# Tuning a helical minibinder against a DUF1292 domain

The binder covered a patch of strands and connecting loops on the target, a DUF1292 domain-containing protein from Anaerosolibacter. That surface was rich in glutamate and aspartate, with aromatic and greasy side chains among them. A 90-residue minibinder met it with two helices.

Target sequence: MKINKIREIEYLEESVEVTLDVEFDKDFTNRWELADPYILAVYTKGDDNCLDYVELLEQGMIVHGYEMNEDEMQQVSDFLDQYHVKEKIENGYKS

Starting binder: SRQLRRLQRRVRFQVERQSRHSLKQIAKYRGKRLTPEEKNRFEKMIKSLNEFIAGLGDKVDKGVVTPEQAEQIRLKFLSIIKEILEVLAQ

Backbone model:
């Protein structure tokens, strides 16, 4: 799995949703029959603005049966840290 | 517990987001002829919604949702599936 860029940051009433463009190898996408998968990272609103969970999506829907392993979770966490996503959320979430 | 509340919140967000996305796609394509690729995407949406419904029993057993909440989610997703089927049939 390779994370290419932040696709979108959406501010909702109780959460912030960050979508990430990702690349999987062709064997993975063929096995899971995925055409355009992406990662959803969800932050809960609050003083911590912590990353709550991460999911693999396709066309806005949860990819059933997929479980992100520790290496994949670390890749997502490192990417979000590298691009200062928490800081961006804090600056955009002033109320 | 704090962990249970976190799991309950996650399910609520998952339901709201999938509902919002599905209704937006239905509205976008209502009354329009679909390509084979667009039909396939709607069929995959139905499959994903049905799989989420199938997992509700486990969430009730684990206390993540109540039986009443599970029934409300099931009815909401079945209603959305009905609308998707109407779009596929147009």
């Amino acid at each position: 799995m390779k994370i290419n860029k932040i696709r979108e940051i959406e501010y909702l009433e109780e959460s912030v949703e960050v979508t990430l463009d990702v690349e999987f190898d062709k064997d993975f996408t063929n096995r899971w029959e995925l055409a355009d998968p992406y990662i959803l990272a969800v932050y809960t609103k609050g003083d911590d603005n912590c990353l709550d969970y991460v999911e693999l999506l396709e066309q806005g829907m949860i990819v059933h049966g997929y479980e992100m392993n520790e290496d994949e979770m670390q890749q997502v966490s490192d990417f979000l840290d590298q691009y200062h996503v928490k800081e961006k959320i804090e600056n955009g979430y002033k109320s | 517990s704090r962990q249970l509340r976190r799991l309950q919140r996650r399910v609520r967000f998952q339901v709201e987001r999938q509902s919002r996305h599905s209704l937006k796609q239905i509205a976008k394509y209502r009354g329009k002829r679909l390509t084979p690729e667009e039909k396939n995407r709607f069929e995959k949406m139905i499959k994903s919604l049905n799989e989420f419904i199938a997992g509700l029993g486990d969430k009730v057993d684990k206390g993540v949702v109540t039986p009443e909440q599970a029934e409300q989610i099931r009815l909401k997703f079945l209603s959305i599936i009905k609308e998707i089927l109407e779009v596929l049939a147009q």

Nothing here was measured: the structures were computed, and so were the effects on binding. Each trial made one mutation in the binder and was compared with the best design so far.

## The strand face and the neighboring loop

Trial 1 was F13I, in helix 1, where the phenylalanine had rested against target E14, S15, V42 and Y53. The predicted hold on the target became far looser. No reliable docking emerged, so there were no new contacts to read. A shorter, branched isoleucine probably could not cover the area spanned by the flat ring.

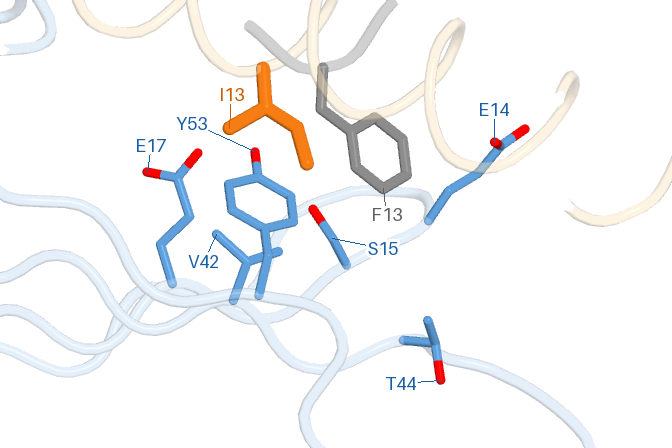
F13I near target E14, S15, V42 and Y53, with the old side chain gray, the new one orange and target residues blue. The close-ups each come from a single predicted structure, whose polar contacts are dashed; the text goes by what most predictions agree on, which may be fewer bonds.

Trial 2 made S48D in helix 2. The serine had touched target M61 and hydrogen-bonded to the backbone of target I62. The takeaway was that predicted binding deteriorated sharply. Aspartate still touched M61, but the hydrogen bond disappeared, as did binder Q18's contacts with I62. A carboxylate normally cannot donate a hydrogen bond as a hydroxyl can, and it was likely costly to bury beside a methionine.

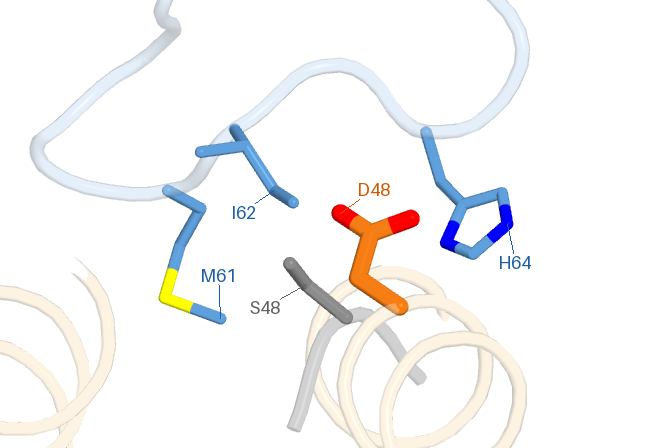
S48D with target M61, I62 and H64.

Trial 3, R10F, replaced a helix 1 arginine that lay against target Y53 and formed a salt bridge with target E55. In the model, this mutation strongly disfavored binding. The complex could not be placed with confidence. Losing a positive charge over such an acidic surface was a plausible cause.

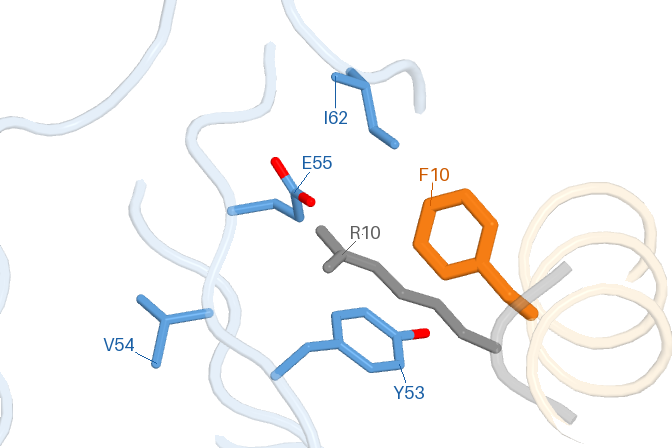
R10F with target Y53, V54, E55 and I62.

## Helix 2 and the rim of the loop

In trial 4, E51T changed a helix 2 glutamate that leaned on target H64. The model said the interface stayed about as strong as before. Threonine touched H64 too, suggesting that this contact needed neither the charge nor the length of glutamate. The mutation was not kept.

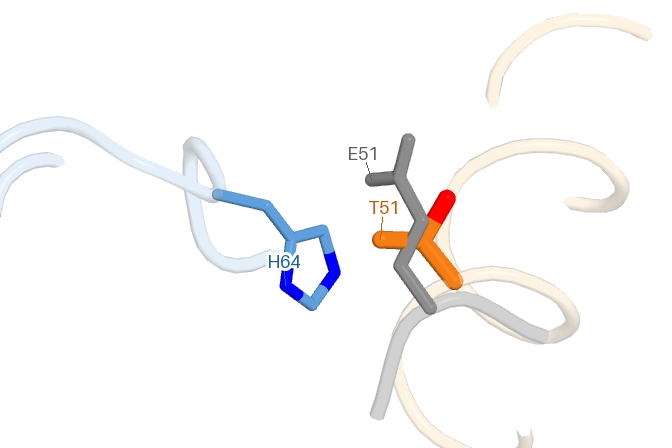
E51T beside target H64.

Trial 5 was K44H, also in helix 2. The lysine had formed a salt bridge with target E58 and a hydrogen bond to the backbone of target E33. The computed hold grew tighter, and this became the best design so far. Histidine hydrogen-bonded to the backbone of E58 and settled against E58 and M61. A compact ring fitted to the loop's edge may have been worth more than a flexible, exposed salt bridge.

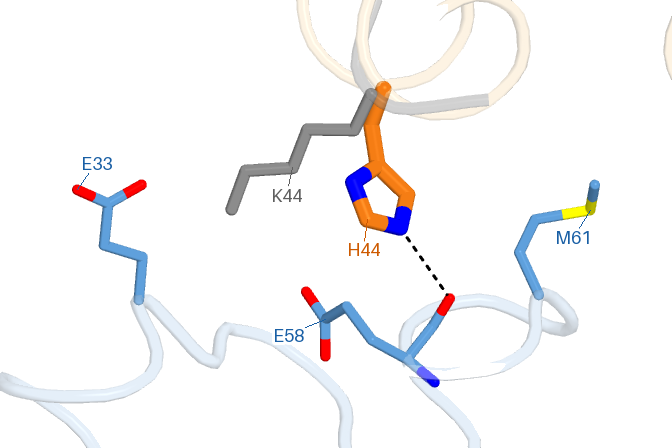
K44H with target E33, E58 and M61.

Trial 6 made S22E in helix 1, where the serine only grazed target M61. Here, modelled binding deteriorated badly. Glutamate also just brushed M61, while binder R6, R10 and Q18 lost hydrogen bonds to the target backbone and helix 2 gained contacts around target I62 and H64. The local contact explained little, though added negative charge near an acidic target may have shifted the binder.

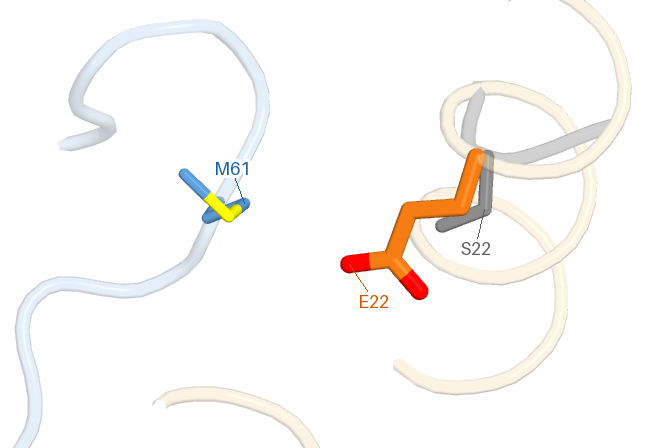
S22E beside target M61.

## Helix 1 along the acidic strands

Trial 7, R20E, reversed the charge of an arginine that paired with target E17. Its predicted influence on binding was about neutral, and it was not carried forward. The glutamate found no lasting partner, while binder R10 gained a salt bridge with target E67 and binder F13 shifted toward target L40 and E55. The original pair was apparently dispensable, or offset by these adjustments.

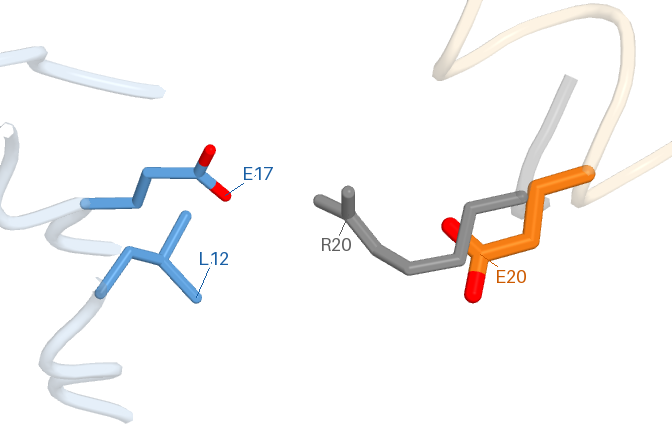
R20E with target L12 and E17.

In trial 8, Q14L replaced a glutamine that hydrogen-bonded to target E55 and touched target I62. The model left the strength of the interface essentially intact, so the glutamine stayed. Leucine kept the I62 contact without the hydrogen bond, and binder R20 and K24 gained salt bridges with target E10. A medium-sized side chain against I62 seemed to suffice, polar or not.

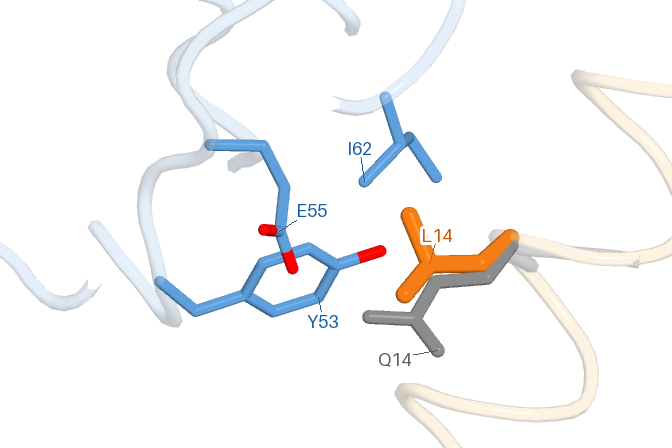
Q14L with target Y53, E55 and I62.

Trial 9 was Q18W. The glutamine had nestled against target M61 and I62, with a hydrogen bond to the I62 backbone. The predicted grip became much looser. Tryptophan touched both residues but made no such bond, and binder R10, F13 and Q14 each lost contact with part of the target. The bulky ring probably pushed helix 1 out of position.

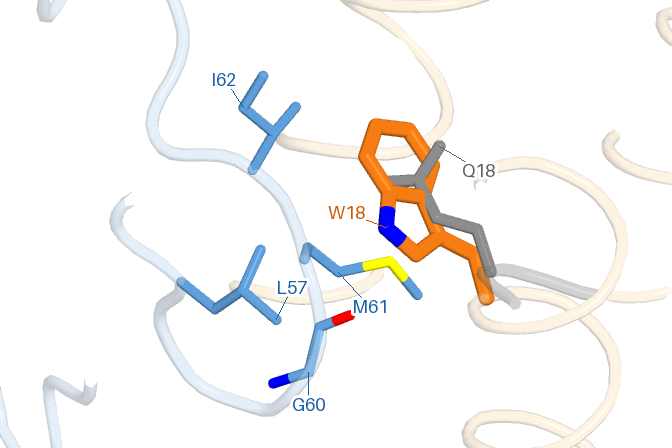
Q18W with target L57, G60, M61 and I62.

Trial 10 made R10L. In the best design so far, this arginine touched target Y53, paired with E55 and hydrogen-bonded to the backbone of V54. The upshot was a steep decline in predicted binding. Leucine retained only the Y53 contact, and binder R12 and F13 lost their contacts with target E14. Together with R10F, this suggested that a greasy group could not replace arginine's polar tip.

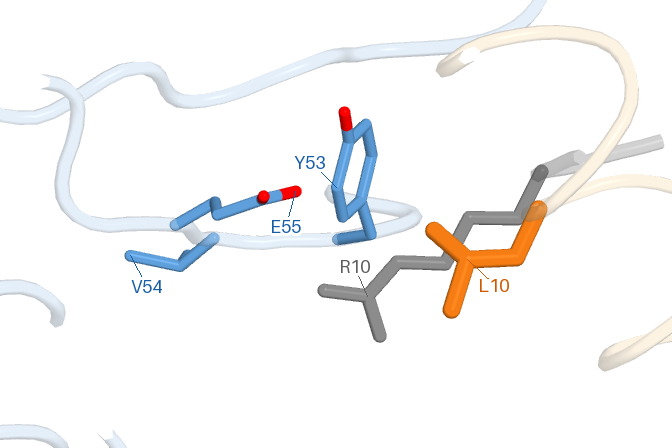
R10L with target Y53, V54 and E55.

## The Q59 to I62 loop and its flanking strands

Trial 11, H21F, changed a helix 1 histidine that hydrogen-bonded to the backbone of target Q59 and lay over G60 and M61. This mutation favored binding in the model and gave a new best design so far, carrying H44 and F21. Phenylalanine still covered G60 and M61, and binder R20 gained a salt bridge with target E10. The Q59 hydrogen bond went, as did binder Q18's bond to target I62. A nonpolar ring likely suited the exposed glycine and methionine well enough to outweigh those losses.

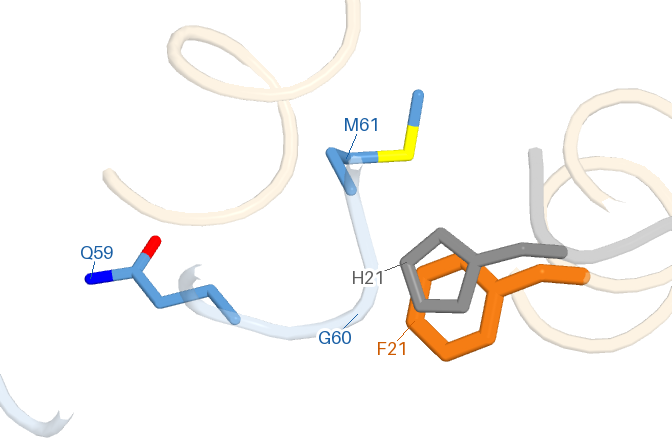
H21F with target Q59, G60 and M61.

Trial 12 was R10Y. The arginine now formed salt bridges with target E55 and E67, alongside its contacts with Y53 and the V54 backbone. The model said the interface weakened. Tyrosine touched Y53 and hydrogen-bonded to E55, but the salt bridges and backbone bond were gone. Its hydroxyl may explain why the setback was milder than with phenylalanine or leucine, although those were tried in earlier designs.

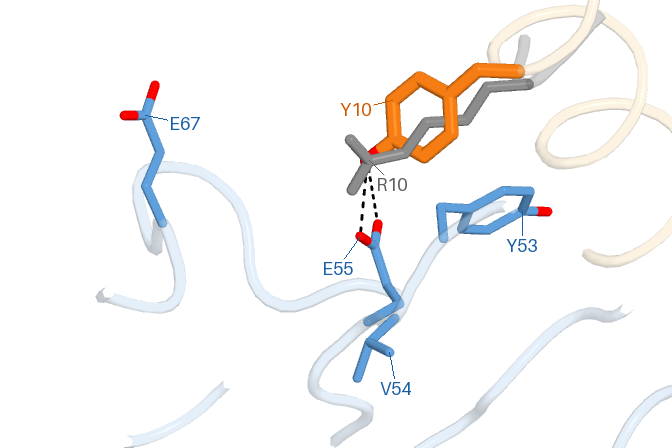
R10Y with target Y53, V54, E55 and E67.

Trial 13 made H44K, returning lysine to a spot where histidine touched target E58, Q59 and M61 and hydrogen-bonded to the E58 backbone. The computed hold became far looser. Lysine reached only the backbone of target E33, and binder R17 lost its contacts with target L57 and G60. In agreement with trial 5, histidine appeared to help seat the binder on this loop.

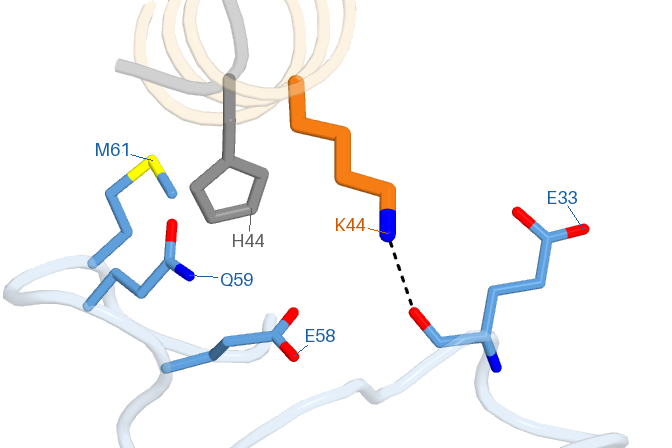
H44K with target E33, E58, Q59 and M61.

In trial 14, R17N shortened a helix 1 arginine that paired with target E17, lay along L57 and hydrogen-bonded to the backbone of G60. The takeaway was that predicted binding deteriorated. Asparagine touched only target L40, and binder R6, R9 and R10 also lost contacts. It probably lacked the reach and charge to link the acidic strand with the loop.

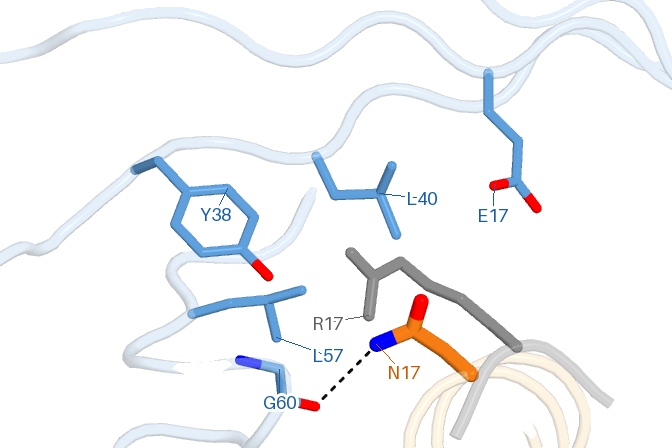
R17N with target E17, Y38, L40, L57 and G60.

Trial 15, M45K, replaced a helix 2 methionine that rested on target M61. This mutation was predicted to disfavor binding heavily. Lysine still touched M61 and added a hydrogen bond to the backbone of target Q59, but binder R10, Q14 and R17 lost contacts with target V54, I62 and L57, respectively. Even on an acidic target, a positive charge seemed poorly suited to the nonpolar spot around M61.

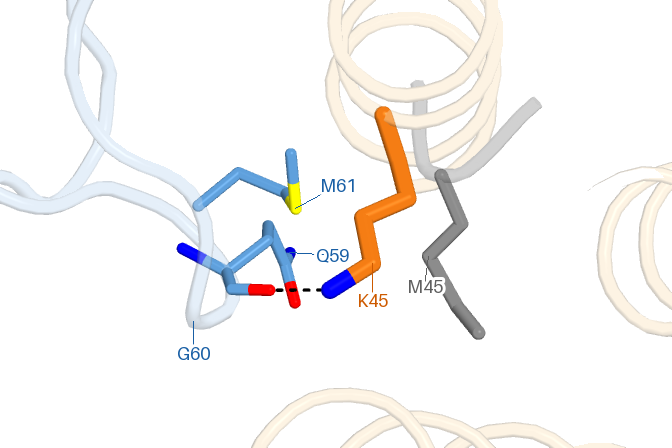
M45K with target Q59, G60 and M61.

Trial 16 was L23R, at a helix 1 leucine with no persistent contact with the target. The model said the interface held about steady, and the mutation was not kept. Arginine found no partner either, although binder Q14 and S48 gained contacts with target E55 and H64, respectively. The new charge was probably too far from the target to matter.

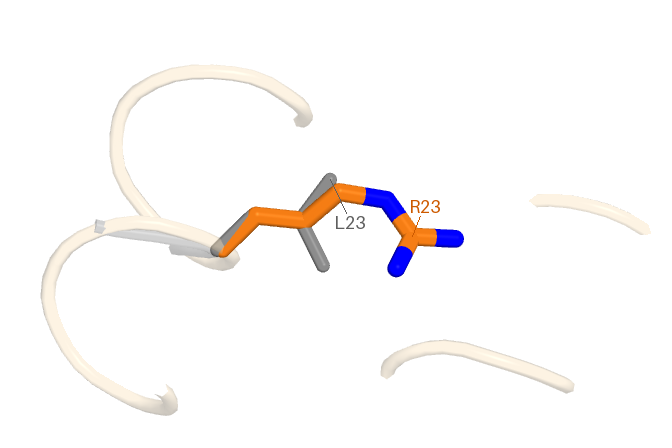
L23R, with no target residue close enough to be drawn.

Trial 17 made S22P, at the serine that only skimmed target M61. The predicted hold became tighter, and the mutation was kept. Proline sat properly against M61, binder R17 gained contact with target I62, and binder Q18 recovered its hydrogen bond to the I62 backbone. Binder E16 also came close to the like-charged target E17. Proline usually disturbs a helix, but here its small, uncharged ring may have fitted M61 in a way that serine and glutamate did not.

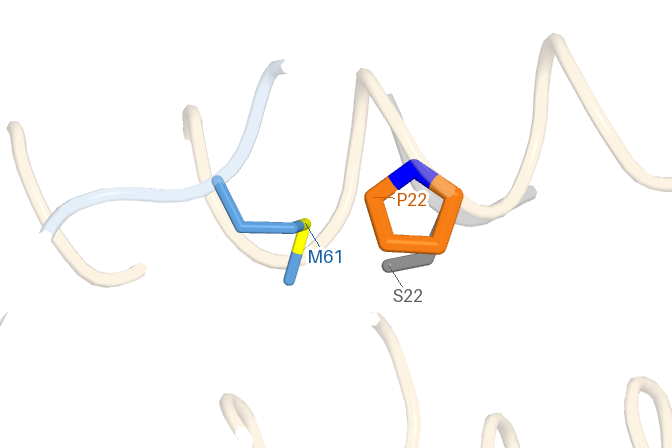
S22P beside target M61.

## What the target wants from a binder

The best design overall came from trial 17 and carried K44H, H21F and S22P. Its modelled interface was confident, and its predicted binding was far better than that of the starting design.

Final binder: SRQLRRLQRRVRFQVERQSRFPLKQIAKYRGKRLTPEEKNRFEHMIKSLNEFIAGLGDKVDKGVVTPEQAEQIRLKFLSIIKEILEVLAQ

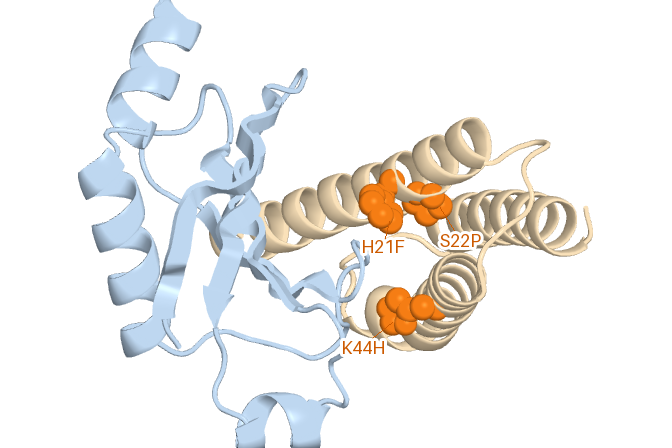
The whole final complex, with the target pale blue, the binder pale orange and side chains that differ from the start as orange spheres.

Over the strands, the predictions favored long, positive side chains that also reach the target backbone. Binder R10 served target E55, E67 and V54, while binder R17 spanned target E17 and G60. Between them, the aromatic ring of binder F13 covered the patch around target S15 and Y53, where isoleucine fared much worse.

Around target M61, the predictions favored close-fitting, largely uncharged side chains: F21, P22, H44 and M45 on the binder. They also favored Q18 and S48, modestly sized polar residues able to hydrogen-bond to the backbone of target I62. Binder positions 14, 20, 23 and 51 each tolerated the one substitution tried.

The changes to avoid, by these predictions, were removing the arginine at binder position 10 or 17, losing the ring at 13, putting a bulky ring at 18, and crowding M61 with charge, whether negative at 22 and 48 or positive at 44 and 45.